Q: What is the target here, and which part of it does the antibody address? The sequences are these.
Target: MDMGSPQSGSEQLENLGPAEFVGTAEIQKIVKVSRQRVYQLTRRNSFPEPAAVLSSGKVWVTAEVIAWIQVHRPADLP
Starting Fv, heavy chain then light chain: VH: DVQLQESGPGLVKPSQSLSLTCSVTGYSGSSNDPLSWIRQFPGNKLEWMGYIVGYTVRGFNPSLKSRFSITRDTSKNQFFLKLNSVTTEDTATYYCTRLEKQSGVREFWGQGTSVTVSS VL: DIQLTQTTSSLSASLGDRVTISCRASQDVDKAFNWYQQKPDGTVKLLIYYASKLVSGVPSRFTASGSGRDYSLAISNLEQEDIATYFCQQYYGNPFTFGGGTKLEIK

Modelled complex:
């Protein structure tokens, strides 16, 4: 029995959260503001360029988003 | 009590590289606190140069693009500026900064170091 | 680049006065806006972040407001230690940019 192998096909899905990449929904959870506010923030020319553009939306590198928040910390972000 | 101190040569010749060190002393904050370089030209104009967060995430002023780099050595609480191919237009006072968010937002600045680029 | 204009380059006032320093951005910067104090000896301090938030340790006689393109810093009950040059800064766009400064003198 391979106890060290999480055989479920959900391994790649579970890596979509805050681990390495984030979409707008994940950013909203990080910054705890409205969806419209996330839209405004992600469109600033200082905001990181997306790592990819999927049919479901833009995807960013988590570390870049976190660093951006640290540098551009508006009062309405944590 | 956090203090920042810039150090490096005060005179650099055109076409050479400028290297500056920022030493951080006092109470040690998080390694994820943003570290930045800002310069002030003769006539008092301030220009943001760039930042580093952690070890690998950097942002920079597009006007400095390939000439500017910022690195750090956490074992010595230091971070560094390198500016290649300097001209007289790079003559300025250079400041290093640290943005802290523990118990509220604070930003610490060094005293600044004067650099003249002249032949 | 986003230009910040501090129309008043120099301002004279008396001890105890209230003064207001204005800064206008070339576009809406969504309160991504700081105020800095630079003393004559070159020492720089952040006073205000996010348009109106007071930095810890800064005296409460400093206040600030603004939105969109228009921002201001007010200093009440002026003291001798307030002699300085005051700079606005935006961090909405890349690069961050500063205003040209307003020098405050006490007459």
């Amino acid at each position: 029995m391979d106890m060290g192998s999480p055989q479920s096909g959900s391994e790649q899905l579970e890596n979509l959260g805050p681990a390495e990449f984030v979409g707008t929904a994940e950013i909203q959870k990080i910054v705890k503001v409205s969806r419209q506010r996330v839209y405004q923030l992600t469109r600033r020319n200082s905001f990181p360029e997306p790592a990819a553009v999927l049919s479901s939306g833009k995807v960013w590198v988590t570390a870049e988003v976190i660093a951006w928040i640290q540098v551009h910390r508006p009062a309405d972000l944590p | 009590d956090v203090q920042l101190q810039e150090s490096g040569p005060g005179l650099v010749k055109p076409s050479q590289s400028l290297s500056l060190t920022c030493s951080v002393t006092g109470y040690s904050g998080s390694s994820n606190d943003p570290l930045s370089w800002i310069r002030q030209f003769p006539g008092n104009k301030l220009e943001w140069m760039g930042y580093i967060v952690g070890y690998t995430v950097r942002g920079f002023n597009p006007s400095l693009k390939s000439r500017f780099s910022i690195t750090r050595d956490t074992s010595k609480n230091q971070f560094f500026l390198k500016l290649n191919s300097v001209t007289t237009e790079d003559t300025a006072t250079y400041y290093c900064t640290r943005l802290e968010k523990q118990s509220g937002v604070r930003e610490f600045w060094g005293q600044g170091t004067s650099v003249t680029v002249s032949s | 680049d986003i230009q910040l204009t501090q129309t008043t380059s120099s301002l004279s006032a008396s001890l105890g006065d209230r003064v207001t320093i204005s800064c206008r951005a070339s576009q809406d910067v969504d309160k991504a806006f700081n105020w800095y104090q630079q003393k004559p000896d070159g020492t720089v301090k952040l006073l205000i972040y996010y348009a109106s938030k007071l930095v810890s340790g800064v005296p409460s006689r400093f206040t600030a407001s603004g939105s969109g393109r228009d921002y201001s810093l007010a200093i009440s009950n002026l003291e001798q230690e307030d002699i300085a040059t005051y700079f606005c800064q935006q961090y909405y766009g890349n690069p961050f940019t500063f205003g040209g400064g307003t020098k405050l003198e006490i007459k």

A: It is a helix-turn-helix transcriptional regulator from Actinoplanes, a member of a broad class of DNA-binding proteins; the sequence may be a single domain. The site combines a helical face, including A63, A67, Q70, V71 and H72, with loop residues such as R44, N45, S46, R73 and L77. It therefore offers a small nonpolar patch beside several positive charges. Structures and binding effects alike are model predictions here, not experimental findings.

Q: How does the starting template sit on that site?

A: Binder residues are labelled heavy or light, numbered sequentially along each chain; unlabelled residues are the target's. In the model, heavy P34, Y51, V53 and V57 cover Q70, V71, A67 and A63, while heavy K101 hydrogen-bonds to Q70. Light D30 forms salt bridges with R37 and R44, and light Y50 reaches R37, P74 and A75. In CDR-L3, light Y91 and F96 lie against H72, Y92 contacts R44, and N94 contacts S46. The backbones of light Y91, Y92 and N94 hydrogen-bond to H72, S46 and N45.

Q: Take heavy Y51L in CDR-H2 with light Y91W/N94D in CDR-L3. What happens?

A: This variant is predicted to bind worse, so the template stays. The tyrosines at heavy 51 and light 91 contact V71 and H72, and light N94 contacts N45 and S46. The model does not place the variant reliably, so its new contacts cannot be read and no single substitution can be blamed.

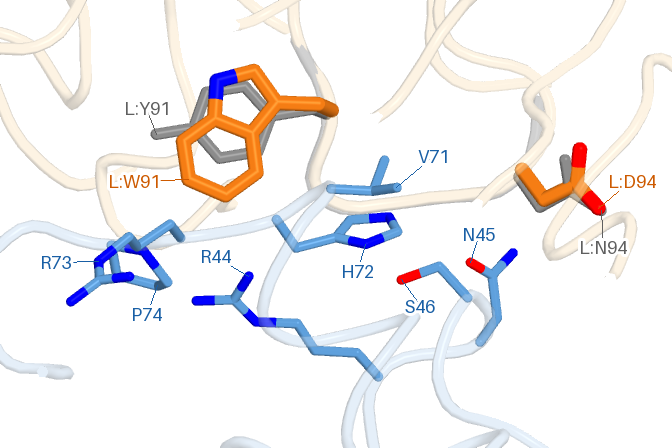
Light Y91W and N94D laid onto the template's pose, old side chains gray and new ones orange, with target R44, N45, S46, V71, H72, R73 and P74 in blue. Each close-up shows one of several predicted models, with close polar atoms joined by dashes; only those that persist from model to model count as bonds in the text.

Q: And light A32E in CDR-L1 with light Y91F/G93A in CDR-L3?

A: In silico it performs about the same, and the template is kept. Light A32 only grazes R44; glutamate there forms a salt bridge with R44 and a hydrogen bond to H72. Light F91 keeps the contacts of Y91, and position 93 stays peripheral. The pose shifts, though, and light D30 loses its salt bridge with R44, which may offset the gain.

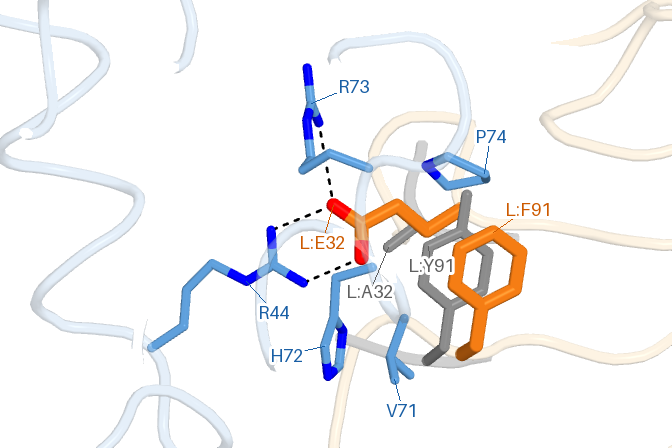
Light Y91F and A32E, with target R44, V71, H72, R73 and P74.

Q: What if CDR-L3 takes light Y91K/Y92K/F96V?

A: The variant underperforms in silico, leaving the template unchanged. Three aromatic side chains that contact R44, V71 and H72 are replaced at once, and the model finds no dependable placement. Two added positive charges near R44 probably repel it, but the three effects cannot be separated.

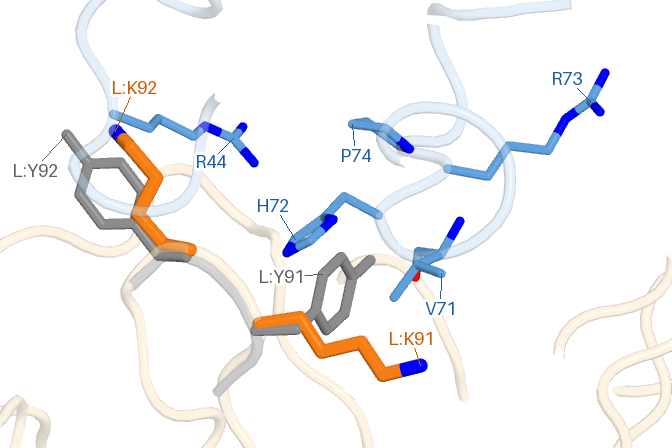
Light Y91K and Y92K laid onto the template's pose, with target R44, V71, H72, R73 and P74.

Q: Consider light A32D in CDR-L1, K53R in CDR-L2 and Y91S in CDR-L3.

A: Together these substitutions are computed to be far more favorable, and the variant becomes the template. Light D32 gains salt bridges with R44 and R73, a natural match of opposite charges. Light S91 keeps the backbone hydrogen bond to H72, and its side chain adds one to the backbone of H72. Light R53 touches A75 as lightly as lysine did. The pose also shifts: the backbone of heavy N32 now bonds to Q70 and heavy K101 reaches L77, while light N94 loses its bond to N45. Credit belongs to the set.

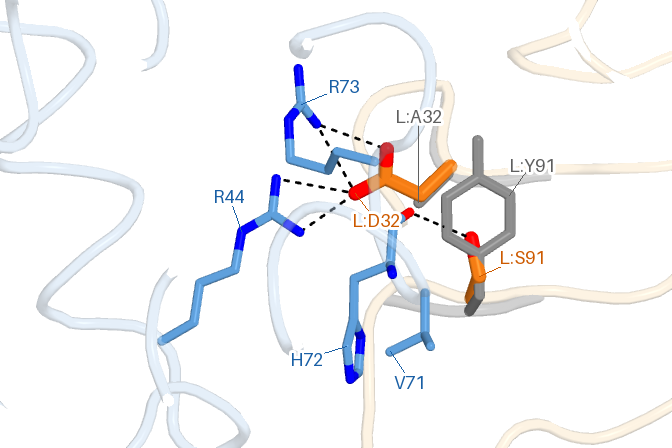
Light Y91S and A32D, the old binder laid onto the new pose, with target R44, V71, H72 and R73.

Q: From this template, how does heavy K101S in CDR-H3 fare with light D32E/G93S?

A: It is predicted to bind worse, and the template remains. Heavy K101 hydrogen-bonds to the backbones of P74 and L77; serine bonds to Q70 instead. Light E32 keeps both salt bridges and adds a bond to H72, while light S93 makes only slight contact. Serine's shorter reach may cost the P74 and L77 contacts, but the pose moves and the substitutions are not isolated.

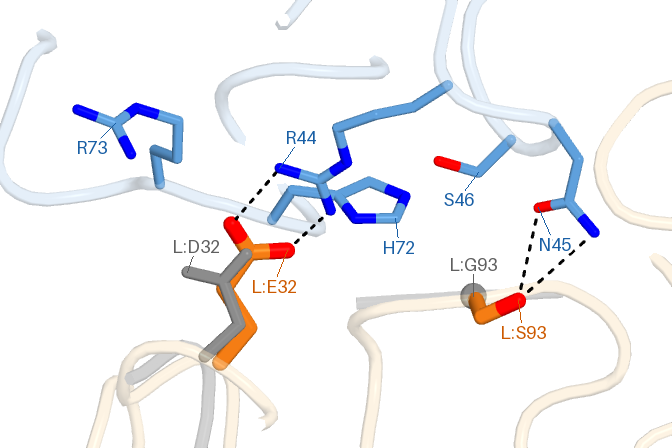
Light D32E and G93S, with target R44, N45, S46, H72 and R73.

Q: Next, heavy Y55K in CDR-H2 and S103G in CDR-H3, with light S91Y.

A: The variant is computed to be far less favorable, so it is not adopted. Neither heavy position contacts the target before or after. Light Y91 keeps the backbone bond to H72 but loses serine's side-chain bond to the backbone there. That makes tyrosine's return a plausible cause, though not a proven one.

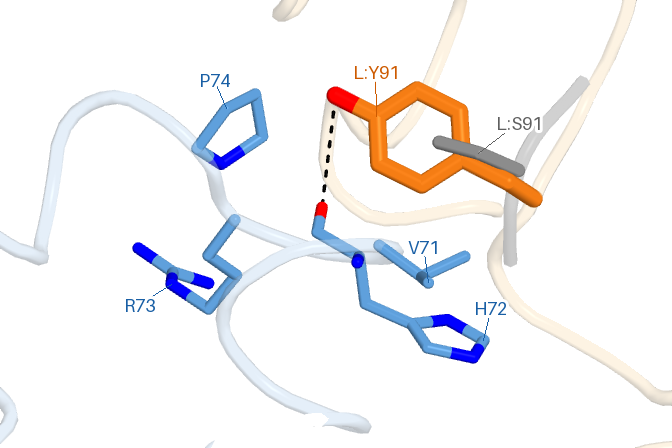
Light S91Y, with target V71, H72, R73 and P74.

Q: What about heavy Y51R alone, in CDR-H2?

A: Heavy Y51R is predicted to bind far worse, and the template holds. Tyrosine rests against V71; arginine yields no reliable placement. A positive charge is probably a poor partner for that nonpolar surface.

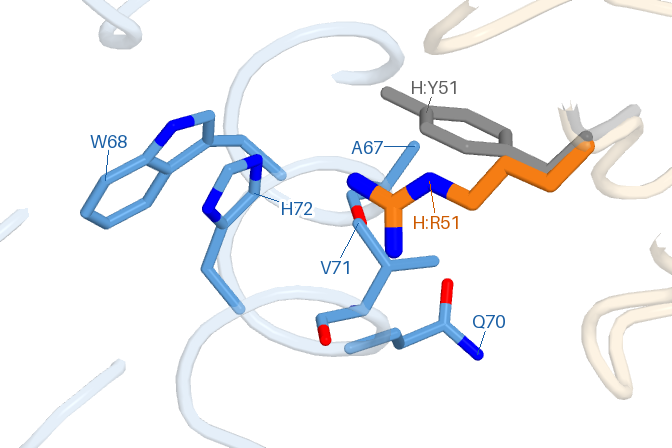
Heavy Y51R laid onto the template's pose, with target A67, W68, Q70, V71 and H72.

Q: And heavy T56N in CDR-H2 with light F33L in CDR-L1?

A: This pair outperforms the template in silico and replaces it. Neither residue contacts the target before or after the change, so the contacts do not explain the gain. Nor can it be divided between the two.

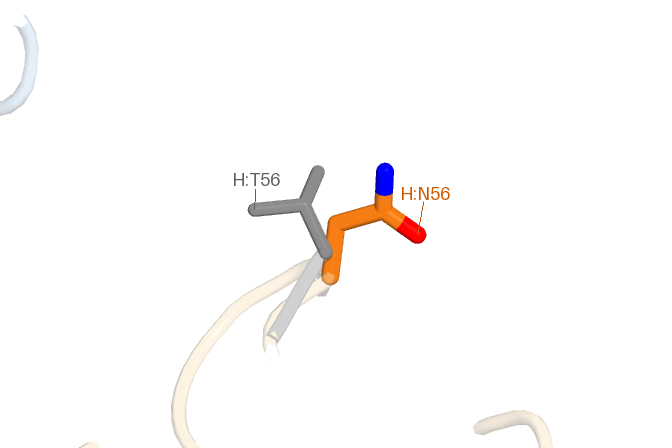
Heavy T56N, with no target residue close enough to be drawn.

Q: How about heavy V53F in CDR-H2 with light Y92N in CDR-L3?

A: It is computed to be strongly unfavorable, and the template stands. Heavy V53 sits on A67, while light Y92 contacts R44 and uses its backbone to bond to S46. The variant has no trustworthy placement. Phenylalanine may be too large beside A67, but asparagine also removes an aromatic ring, so the cause stays open.

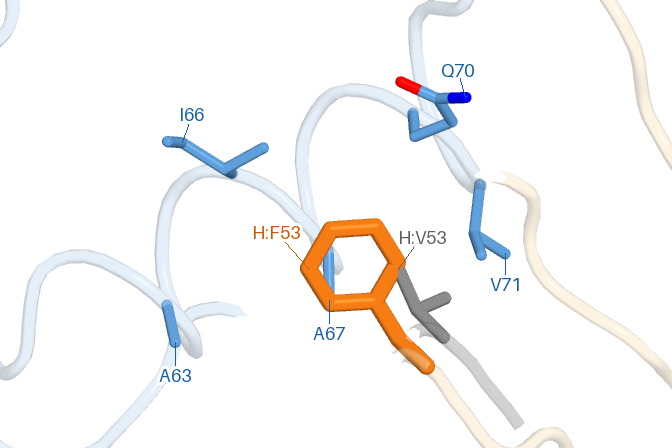
Heavy V53F, with target A63, I66, A67, Q70 and V71.

Q: Then what does light Y92T do by itself?

A: Light Y92T underperforms by a wide margin in silico, so tyrosine is retained. Threonine still touches R44 and keeps the backbone bond to S46, so the listed contacts look unchanged. The likeliest loss is the broad aromatic surface against the arginine.

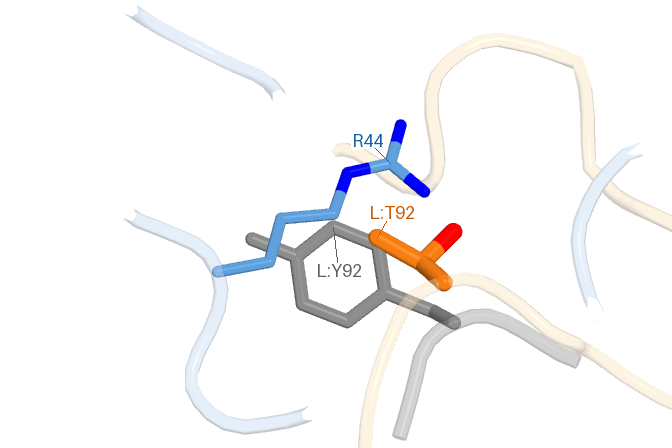
Light Y92T, with target R44.

Q: Does light Y92Q fare differently when joined to light D32E?

A: No: the pair is predicted to bind far worse, and the template is unchanged. Light E32 preserves the salt bridges with R44 and R73, and light Q92 preserves the contacts of Y92. Light N94 even regains its backbone bond to N45. Glutamine is polar but not aromatic, which fits the threonine result, though D32E may contribute.

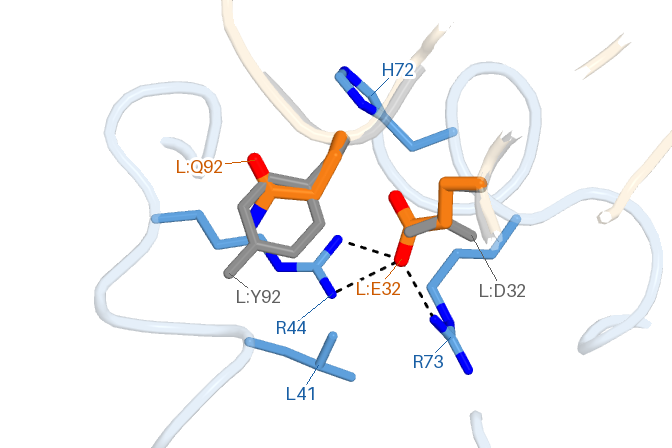
Light D32E and Y92Q, the old binder laid onto the new pose, with target L41, R44, H72 and R73.

Q: Returning to CDR-H2, what follows from heavy Y51W?

A: Heavy Y51W is computed to be far less favorable, and the template keeps its tyrosine. Tryptophan touches A67 as well as V71, so more contact does not help here. Its extra bulk may fit poorly.

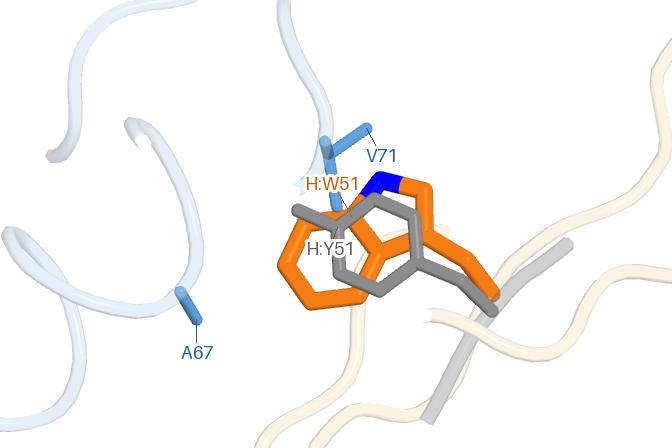
Heavy Y51W, with target A67 and V71.

Q: What is the effect of light F96M in CDR-L3?

A: Light F96M is predicted to bind better, and it joins the template. Methionine still covers V71 and H72, and light N94 regains its backbone bond to N45. A long, flexible nonpolar side chain probably suits this spot.

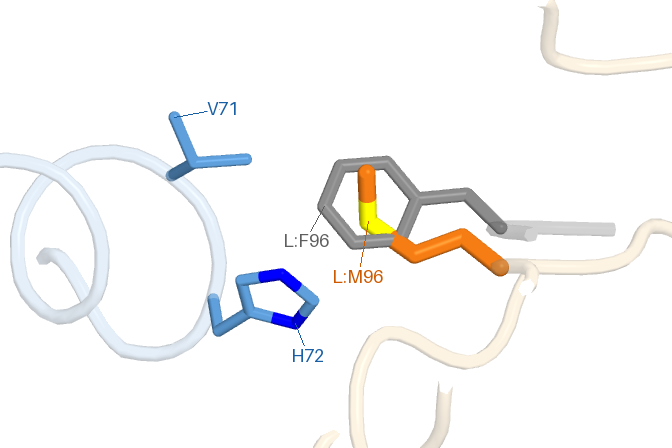
Light F96M, with target V71 and H72.

Q: Now light S91D, another small polar side chain in CDR-L3?

A: Light S91D is predicted to bind far worse, so serine stays. Serine bonds to H72 through both backbone and side chain; the aspartate variant has no reliable placement. The added negative charge is the probable problem.

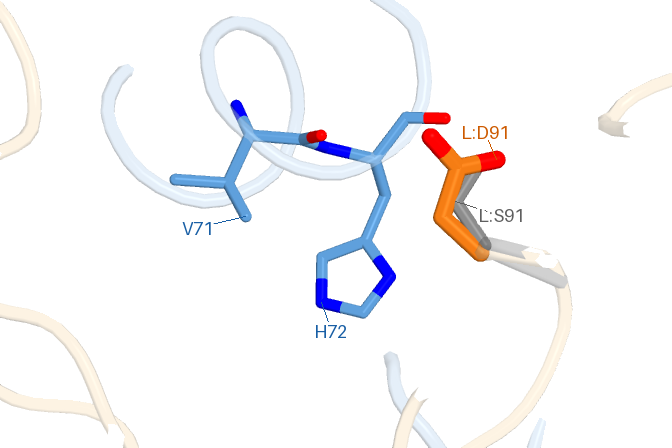
Light S91D laid onto the template's pose, with target V71 and H72.

Q: And heavy P34M in CDR-H1?

A: Heavy P34M underperforms heavily in silico, and the template is kept. Proline touches Q70 and V71, but methionine touches only V71, and heavy V105 loses its contact with P74. The longer, more flexible side chain seems to fit less well.

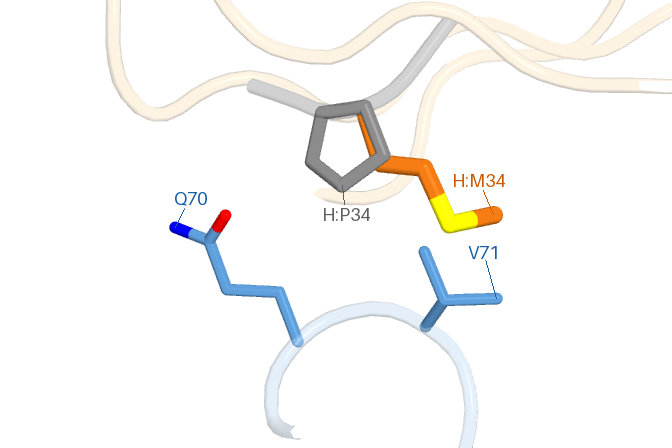
Heavy P34M, with target Q70 and V71.

Q: What of heavy K101I/V105Q in CDR-H3 with light D32P?

A: This combination is computed to be highly unfavorable; the template does not change. Isoleucine cannot make lysine's side-chain bonds to the backbones of P74 and L77, and proline cannot make aspartate's salt bridges with R44 and R73. Heavy Q105 only skims P74. These losses probably add up, but their shares are unknown.

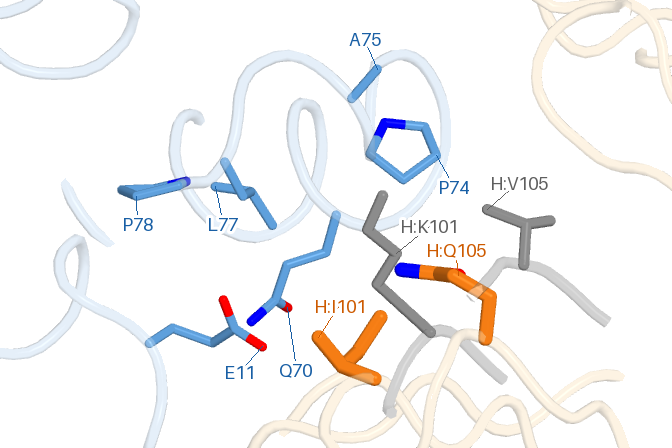
Heavy K101I and V105Q, with target E11, Q70, P74, A75, L77 and P78.

Q: Finally, heavy K101S with light D32E, leaving light G93 alone?

A: The variant is predicted to bind far worse and is set aside. Light E32 retains both salt bridges, whereas heavy S101 loses the bonds to P74 and L77. The short serine is the likelier weakness, though the pair is not separated.

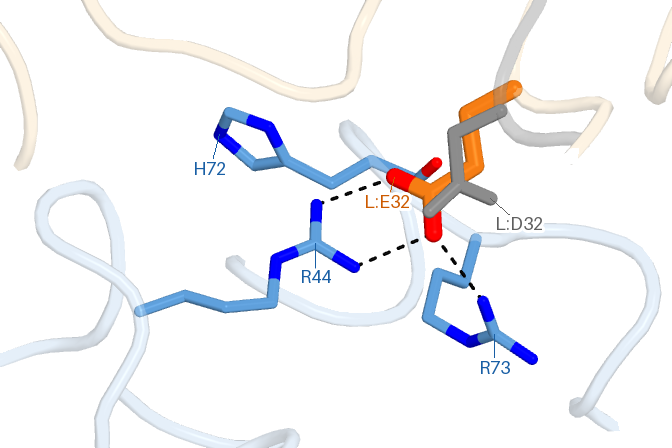
Light D32E, with target R44, H72 and R73.

Q: Which design is the overall best?

A: The template carrying heavy T56N and light A32D/F33L/K53R/Y91S/F96M. It is predicted to bind far better than the starting design.
Final Fv, heavy chain then light chain: VH: DVQLQESGPGLVKPSQSLSLTCSVTGYSGSSNDPLSWIRQFPGNKLEWMGYIVGYNVRGFNPSLKSRFSITRDTSKNQFFLKLNSVTTEDTATYYCTRLEKQSGVREFWGQGTSVTVSS VL: DIQLTQTTSSLSASLGDRVTISCRASQDVDKDLNWYQQKPDGTVKLLIYYASRLVSGVPSRFTASGSGRDYSLAISNLEQEDIATYFCQQSYGNPMTFGGGTKLEIK

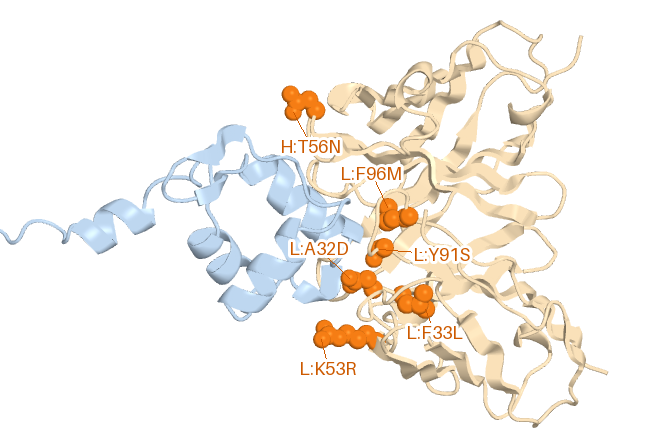
The whole final complex, target pale blue and binder pale orange, with side chains that differ from the start as orange spheres.

Q: So what does this target want from a binder?

A: On the heavy chain, the predictions favor compact or aromatic nonpolar side chains over the helical patch: P34 on Q70 and V71, Y51 on V71, and V53 and V57 around A67. At heavy 51, both arginine and tryptophan fail alone, so avoid charge and excess bulk. Heavy 101 seems to want a long side chain that can hydrogen-bond to P74 and L77, although its replacements were always tested in company.

On the light chain, negative charges suit the arginines: D30 faces R37 and R44, and D32 faces R44 and R73. Glutamate at 32 keeps the salt bridges, but its own effect is never isolated. Position 91 favors small, neutral, polar serine, with aspartate clearly disfavored. Position 92 favors tyrosine; threonine alone is strongly unfavorable, and no other replacement appears in a better variant. Position 96 favors long, nonpolar methionine. Even so, contacts are an incomplete guide: heavy T56N/light F33L is predicted to help without touching the target, and light Y92T to hurt with its listed contacts intact.